A binder for a largely hydrophobic helical surface must cover aliphatic and aromatic side chains closely while finding partners for the polar groups scattered among them. That is the problem posed by this site on a mitochondrial K+-H+ exchange-related-domain-containing protein from Dothideomycetidae, approached here with a 72-residue helical minibinder. All structures and effects described come from a structure prediction model and may not reflect real binding.

Target sequence: MRIFLLPISTRQTLIYCERVPYTPKPGQKRPLIEWAVDKAATTWAGFEKADKGWRKQLTYYGNQLFKRIPYQEWGLKSFPPATKAQLEEIDKGGLAFECLYPGSFMKGRNATELLKTLATERQAFHRRSMWTSMAMLPITIPFALVPIIPNIPFFWFAFRTYSHYRALYGGRLLEHITNKGMVQAKDSRVMDELYAAGLLKPSRQAVREATKPGDTDIEKVVKQAEEQAKEGKKEVVLLQGWNGKLIADAFHLSEMEVEIERAVEQVKNAIKKTDEQARTAKEVERATEQKTEALKDETKQ

Starting binder: SILRDFFARGFLLNLEALKEIEEEEDSGESPEARMIRKNIATNFAIIFALLYRMNDPGEFDEIERWLERRRQ

A model of the two together, with the target as the first chain:
């Protein structure tokens, strides 16, 4: 299985695991639990098909909430969950893992160490959030007494419970294979080229028409990104959302495009918010200093 | 395990209740009341399905160990 380690910025990294087609084993338990997922998806699809009214408004706001789910959660959900059966299969050597990353853009960082950090840093949060969301389910049952808007709060927390469960145990699986040294880190020249091309060109089409960047071009782009990060003490974006299509196509993983686009959008928004807060803090500090100096001048007179 | 069987039985019980509600003849129950009964059975079925799924990786084993320590 291929694990993709995709730095979105100088500080934030998307992790994604290639999906392996699932083949049910003989004697596997009945897929009754899939009924819950199908019920939620069918109910939501019915709301999206509504013309106008409260159903359409709820779908619109619900989709806005889905966009706010952190990309880290979606990335961890791409891993198989660390069930006892899954870990037993992995320990028998049934699955091999390799981690693909753009080595030129990750100088000075160990890919395996970063994998372990990304696997473990959010586990406490997802466990706590899983149980919090589960606890909300009984609390939302009284909304079933409102026939006009049945089950929407319940279905949201049911989805969040399952989502946090998948993120938690996806992270535990990644932690397990990393701790046992089952992940082979592999520097990908293809990723280096696509990252550099995306920083050199203004659009996807320009990248497709351009000659592949050489070692000198890649080094130049990496140095420019490092200098921008030092100059402003700021987080610098390394990957454009439109470039995600090229990366997904290069590795034949169309599903990864959506993950890259989501991650880039969220990281860009986080950087913008941080920059706005820093400017506001400087404005308050400067105004305070000016008032203090003005008071000193008044006292001198 | 005992917890897995309990969660599975709870899920199946609510699924059977949903089936019975769908097969009932109209006996004067309002459409709103029928919807409420279906919503409640659906909600509990989902709760038990989630608890069953959470039991697979041993999440409840930690709770059991914690309870065992407190008894000693």

Initially, binder helix 1 rests on target L32 and W35. Helix 2 runs from target P147 past F154 and M134 to Y165, and helix 3 forms salt bridges with target R127 and K84. Each step applies mutations to the best design so far and is judged against it.

The first step, R4N+L18M+I46V, is a large predicted loss for binding, and the model can no longer place the binder reliably. Binder R4 has no stable contact, but L18 lies on target W35, and I46 on target A36, F154 and F155. Valine is a methylene shorter than isoleucine and may underfill that patch, although the mutations cannot be separated.

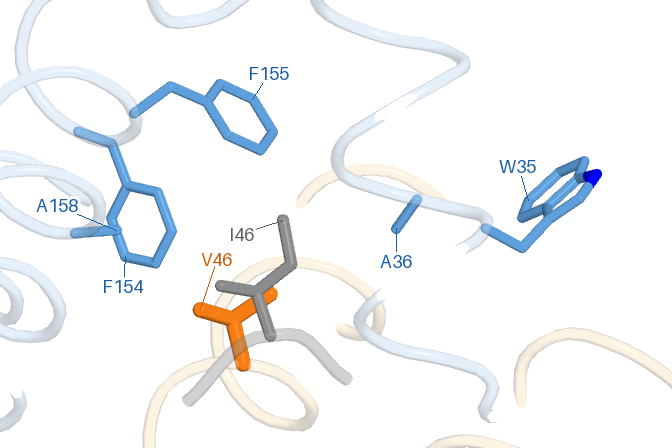
I46V beside target W35, A36, F154 and F155, with the old side chain in gray, the new in orange and target residues in blue. Here and below, any dashes link polar atoms that lie close in one sampled model; the text counts only contacts that most of the models share.

The model estimates that E32L+T42P+L51V greatly diminishes binding, leaving no dependable pose. The original residues touch target P147, K39 and M134, respectively. Proline is the likeliest culprit, since it lacks a backbone NH and would disrupt helix 2 in the middle of the interface.

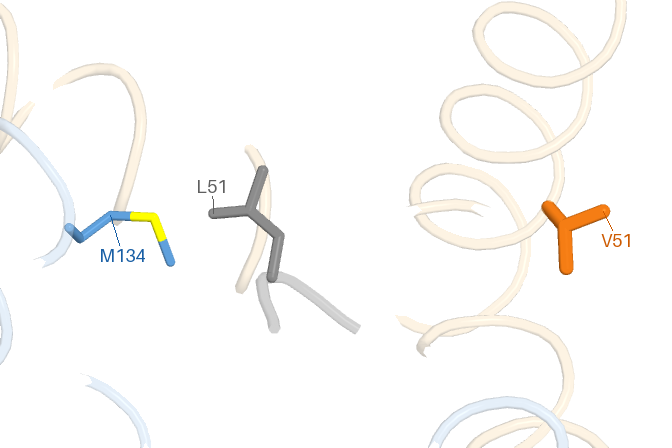
L51V beside target M134.

N43Q+L50F+F60M, compared with the best design so far, produces much looser predicted binding. Binder Q43 adds target I141 and a hydrogen bond to N151, F50 trades target Y162 for I33 and L137, and M60 moves from target W131 to L32. Binder E32, I36 and N39 meanwhile lose their hold on target P147, L145 and A144, suggesting that the local gains cost the helix its fit elsewhere.

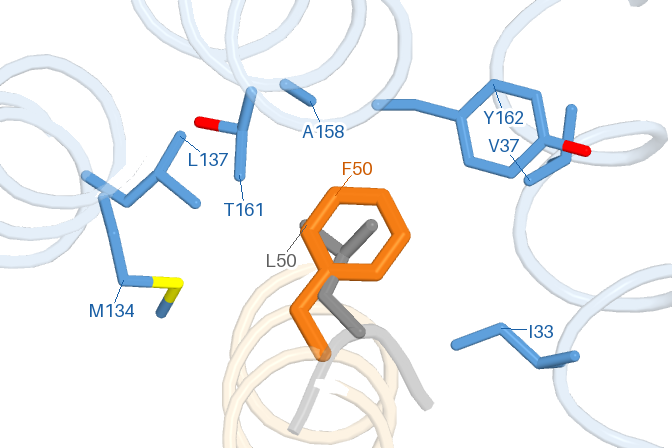
L50F among target I33, M134, L137, A158, T161 and Y162.

For N43F+R53Y+E62Q, the expected result is a gain in affinity, and all three mutations are carried forward. Where binder N43 touches only target F154, phenylalanine also covers L137 and I141, plausibly a better match for this nonpolar surface. Binder Y53 gives up target I33 but lies against Y162 and Y165, with a backbone hydrogen bond to the latter. Position 62 has no stable contact before or after.

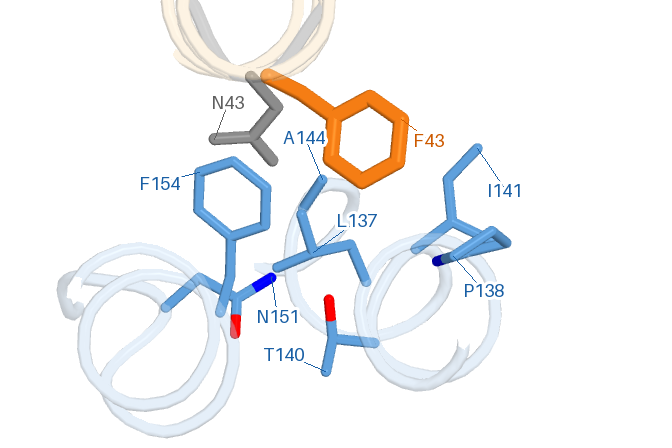
N43F among target L137, I141, A144, N151 and F154.

With F11N+I47V+M54R, predicted binding moves sharply downward, and no credible complex emerges. In the best design so far, binder F11 touches target I33, I47 meets L137 and F154, and M54 meets M130 and W131. Each mutation shrinks a hydrophobic side chain or makes it polar, and arginine would probably be costly to bury against methionine and tryptophan.

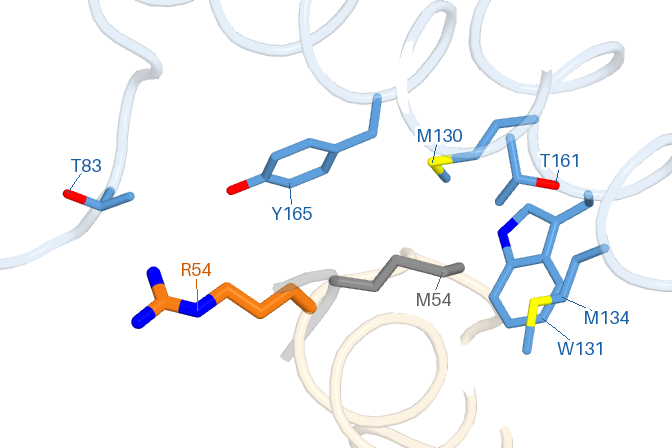
M54R near target M130, W131, M134 and Y165.

I47E+A49S+E59A is a severe predicted loss, with the binder's placement left uncertain. Binder A49 has no stable contact here, but I47E brings a carboxylate to nonpolar target L137 and F154. Conversely, E59A removes a carboxylate that has good partners: a salt bridge with target R127 and hydrogen bonds to W131 and Y169. Either change could explain the result.

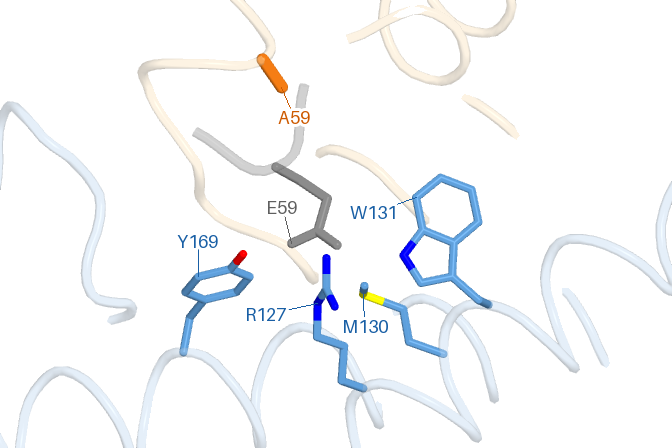
E59A beside target R127, M130, W131 and Y169.

The model estimates that F11W+F43L+I46V weakens binding greatly and finds no convincing pose. All three positions stay hydrophobic, but the side chain facing target I33 grows, while those facing I141, F154 and F155 shrink. Shape may therefore matter as well as hydrophobicity. I46V again appears in a losing set, though never alone.

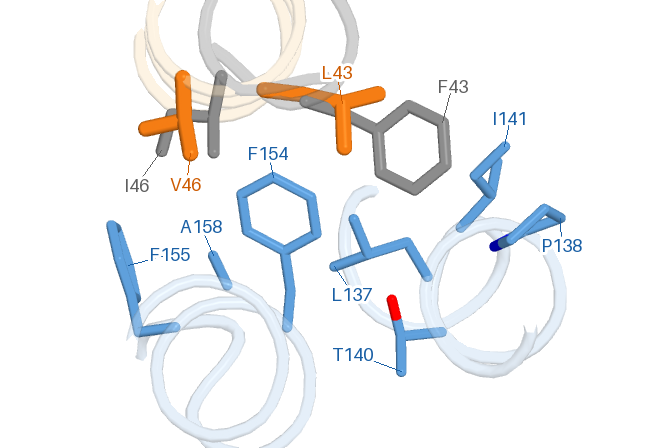
F43L+I46V near target L137, I141, F154 and F155.

F43H+Y53Q+D56E produces far looser predicted binding, without a settled position on the target. Histidine puts a more polar ring against target L137, I141 and F154, glutamine removes the ring beside Y162 and Y165, and glutamate lengthens the side chain at T83. Reduced aromatic packing is one possible cause.

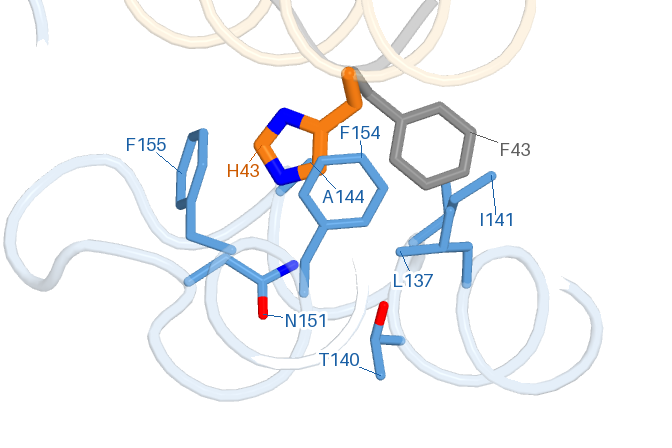
F43H among target L137, I141, N151 and F154.

For L15V+N39S+D56G, the expectation is a large loss in affinity, and the pose is unresolved. Binder L15 contacts target L32, N39 hydrogen-bonds to the backbone of target A144 and V146, and D56 touches target T83. The shorter replacements may not reach these partners, and glycine also tends to destabilize helices.

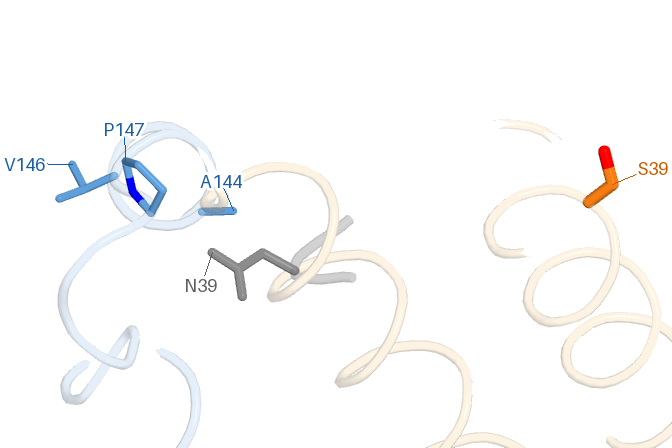
N39S beside target A144, V146 and P147.

Under A49F+L50P+F60L, predicted binding turns steeply downward, again with no reliable pose. Binder L50 sits among target M134, A158, T161 and Y162, so proline probably both empties that pocket and distorts helix 2. Any effect of added bulk at position 49, or of losing the ring of binder F60 from target W131, cannot be distinguished.

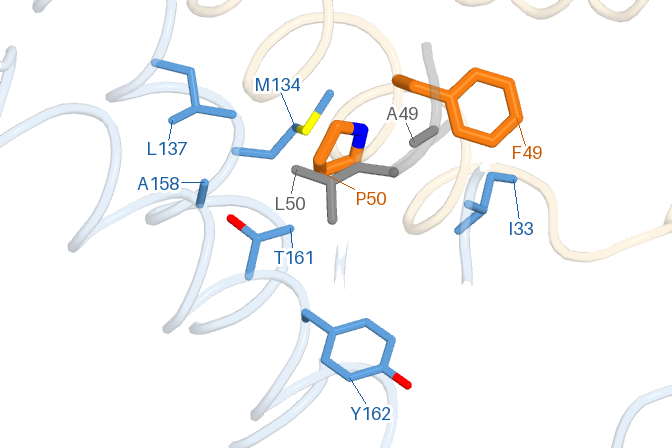
L50P+A49F near target I33, M134, A158, T161 and Y162.

M35A+F43H+P57D is a predicted loss for binding, accompanied by a shift in pose. Binder A35 still touches target P147. Binder H43 gives up target L137, keeps I141 and F154, and adds A144 and a hydrogen bond to N151. Binder D57 makes a backbone hydrogen bond to target Y169 but loses proline's contact with Y165, while binder Y53 loses target Y162 and its bond to Y165. The weakened hold around these tyrosines may outweigh the new bonds.

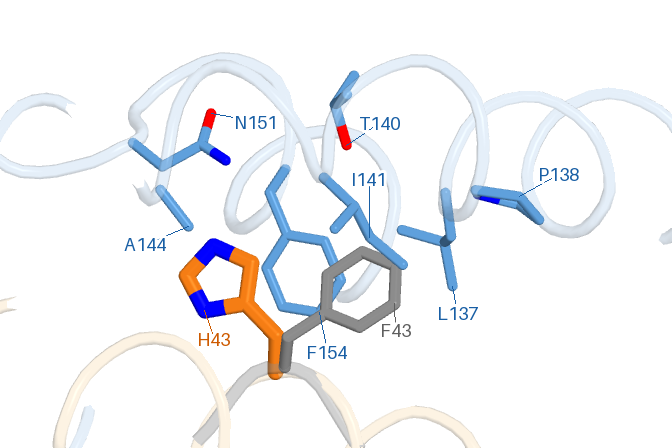
F43H beside target I141, A144, N151 and F154.

The model estimates that F43E+L50Y+Y53W diminishes binding drastically, and it cannot seat the binder with confidence. Glutamate places a charge against target L137, I141 and F154. Tyrosine and tryptophan enlarge neighboring side chains that both meet target Y162, so crowding is also plausible.

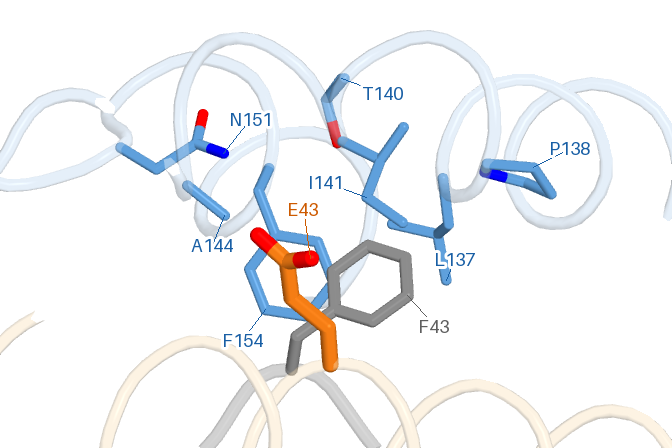
F43E among target L137, I141, N151 and F154.

F43H+D56E+P57S produces tighter predicted binding and becomes the best design so far. Binder H43 again trades target L137 for A144 and the hydrogen bond to N151. Binder E56 keeps target T83 and gains a backbone-to-backbone hydrogen bond with K84. Binder S57 retains the contacts with target Y165 and Y169, adding hydrogen bonds to Y165 and the backbone of A82.

Since F43H occurs in two losing sets, and D56E in one of them, their context evidently matters. A small hydroxyl at position 57, with Y53 retained, may be what anchors this end of the helix.

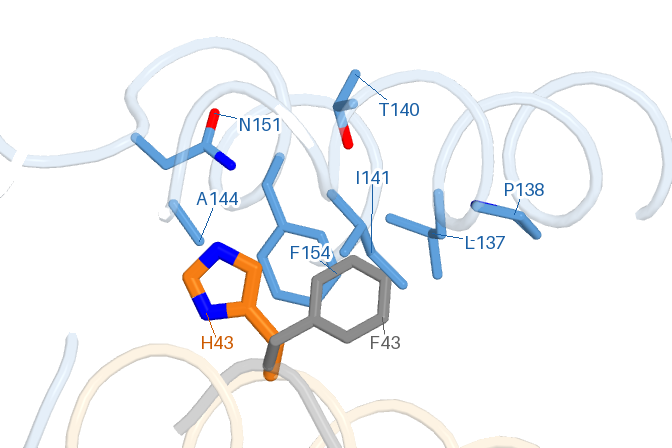
F43H beside target L137, I141, A144, N151 and F154.

For L51A+Y53M+Q62E, the expected result is a gain in affinity, and this set is also kept. Binder A51 only grazes target M134, which binder M54 now contacts. Methionine at position 53 gives up target L32 and tyrosine's hydrogen bonds to the backbone of L32 and I33, but keeps its contacts with I33 and Y165 and regains Y162. Restoring binder E62 removes the hydrogen bonds that Q62 has by now formed with target R127 and Y169. A flexible methionine may fit better, but the contacts alone do not explain the gain.

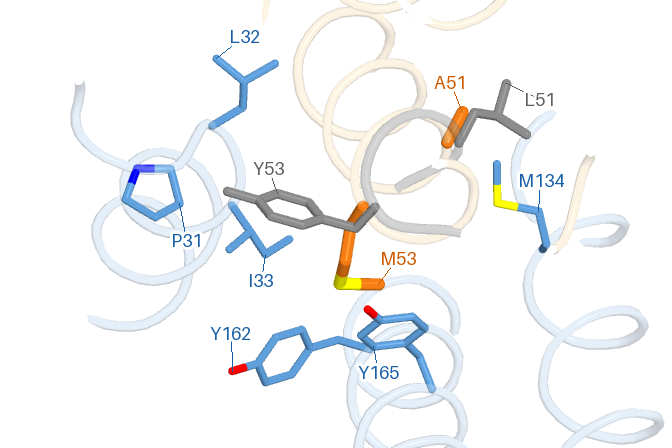
Y53M+L51A near target L32, I33, M134, Y162 and Y165.

With E32L+I40L+A49L, predicted binding shows no clear movement, and the mutations are not kept. The new leucine at binder position 32 touches target P147 as glutamate does, and position 40 still only brushes target I141 and A144. Binder L49 adds target I33 to its contact with target L32, but binder L50 loses I33, so packing seems merely redistributed.

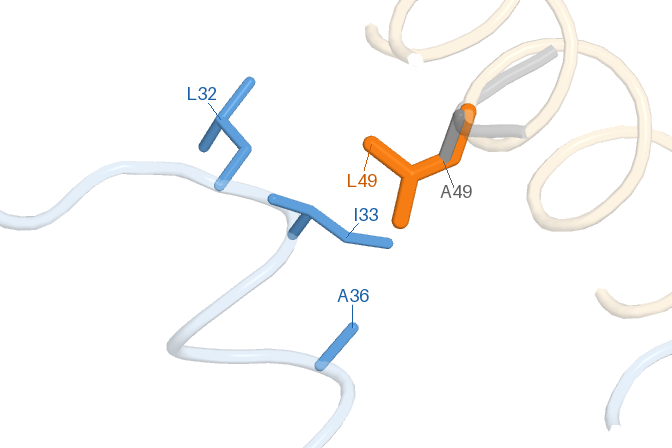
A49L beside target L32, I33 and A36.

I40R+I46R+E56R is a large predicted loss, leaving no trustworthy complex. Arginines now face target I141 and A144, and the rings of F154 and F155, where a buried charge is probably unfavorable. The charge reversal at binder position 56 may also be repelled by target K84.

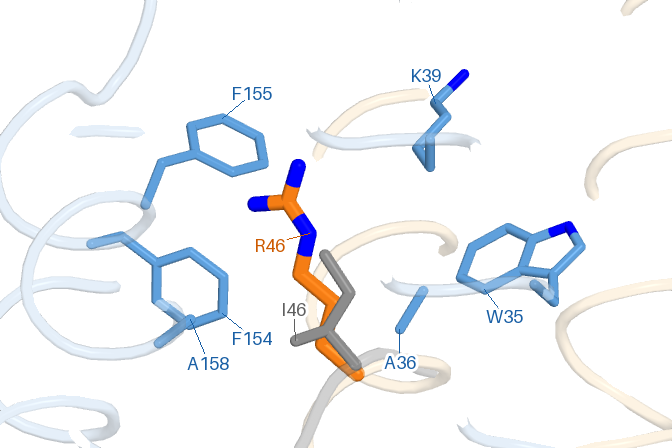
I46R near target A36, K39, F154 and F155.

The model estimates that M35L+N39W+E56Y sharply reduces binding, with no well-defined pose. Binder M35 lies on target P147, N39 only skims A144 and P147, and E56 sits beside T83 and K84. Tryptophan and tyrosine may be too bulky against these loops, although no contacts are available to confirm it.

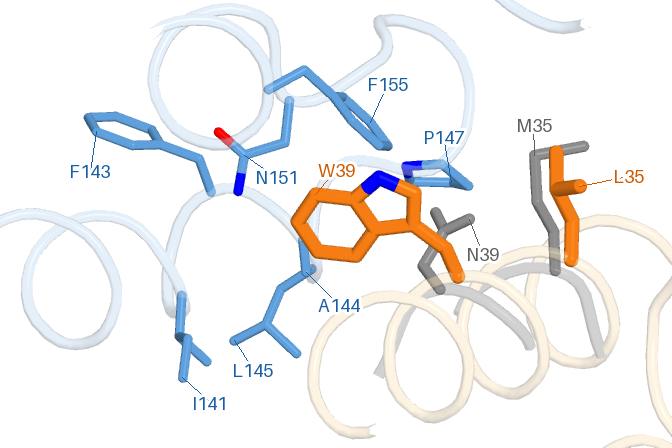
N39W+M35L near target A144, L145, P147 and N151.

The best design overall follows from L51A+Y53M+Q62E and differs from the start by N43H+L51A+R53M+D56E+P57S. Its interface is modelled with confidence, and its predicted binding is far better than at the start.

Final binder: SILRDFFARGFLLNLEALKEIEEEEDSGESPEARMIRKNIATHFAIIFALAYMMNESGEFDEIERWLERRRQ

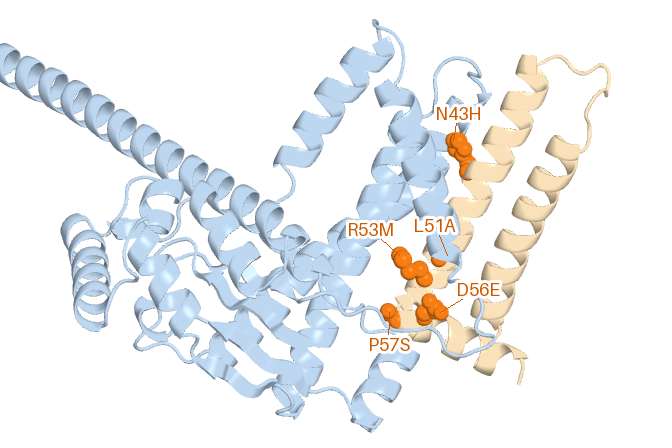
The whole final complex, with the target in pale blue, the binder in pale orange and side chains that differ from the start as orange spheres.

The predictions favor an unbroken helix 2 with a closely fitted hydrophobic face, although no mutation is tested alone. Binder I46 and I47 cover target F154, F155 and L137, L50 fills the pocket of M134, A158, T161 and Y162, and M54 meets M130, W131 and M134. A flexible nonpolar residue suits position 53, between target I33, Y162 and Y165, and alanine suffices at 51. On helix 1, hydrophobic F11, L15 and L18 cover target W35.

Polar groups are favored where they have partners. Position 43 takes a ring, either phenylalanine or, in the right context, a histidine that bonds to target N151. Binder E56 and S57 engage target A82 to K84 and Y165, while the acidic E59 and D61 pair with target R127 and K84. The predictions argue against proline within the contact face of helix 2, charge at positions 43, 46, 47 and 54, shorter side chains at 46 and 47, and aromatic bulk at 39, 50 and 56.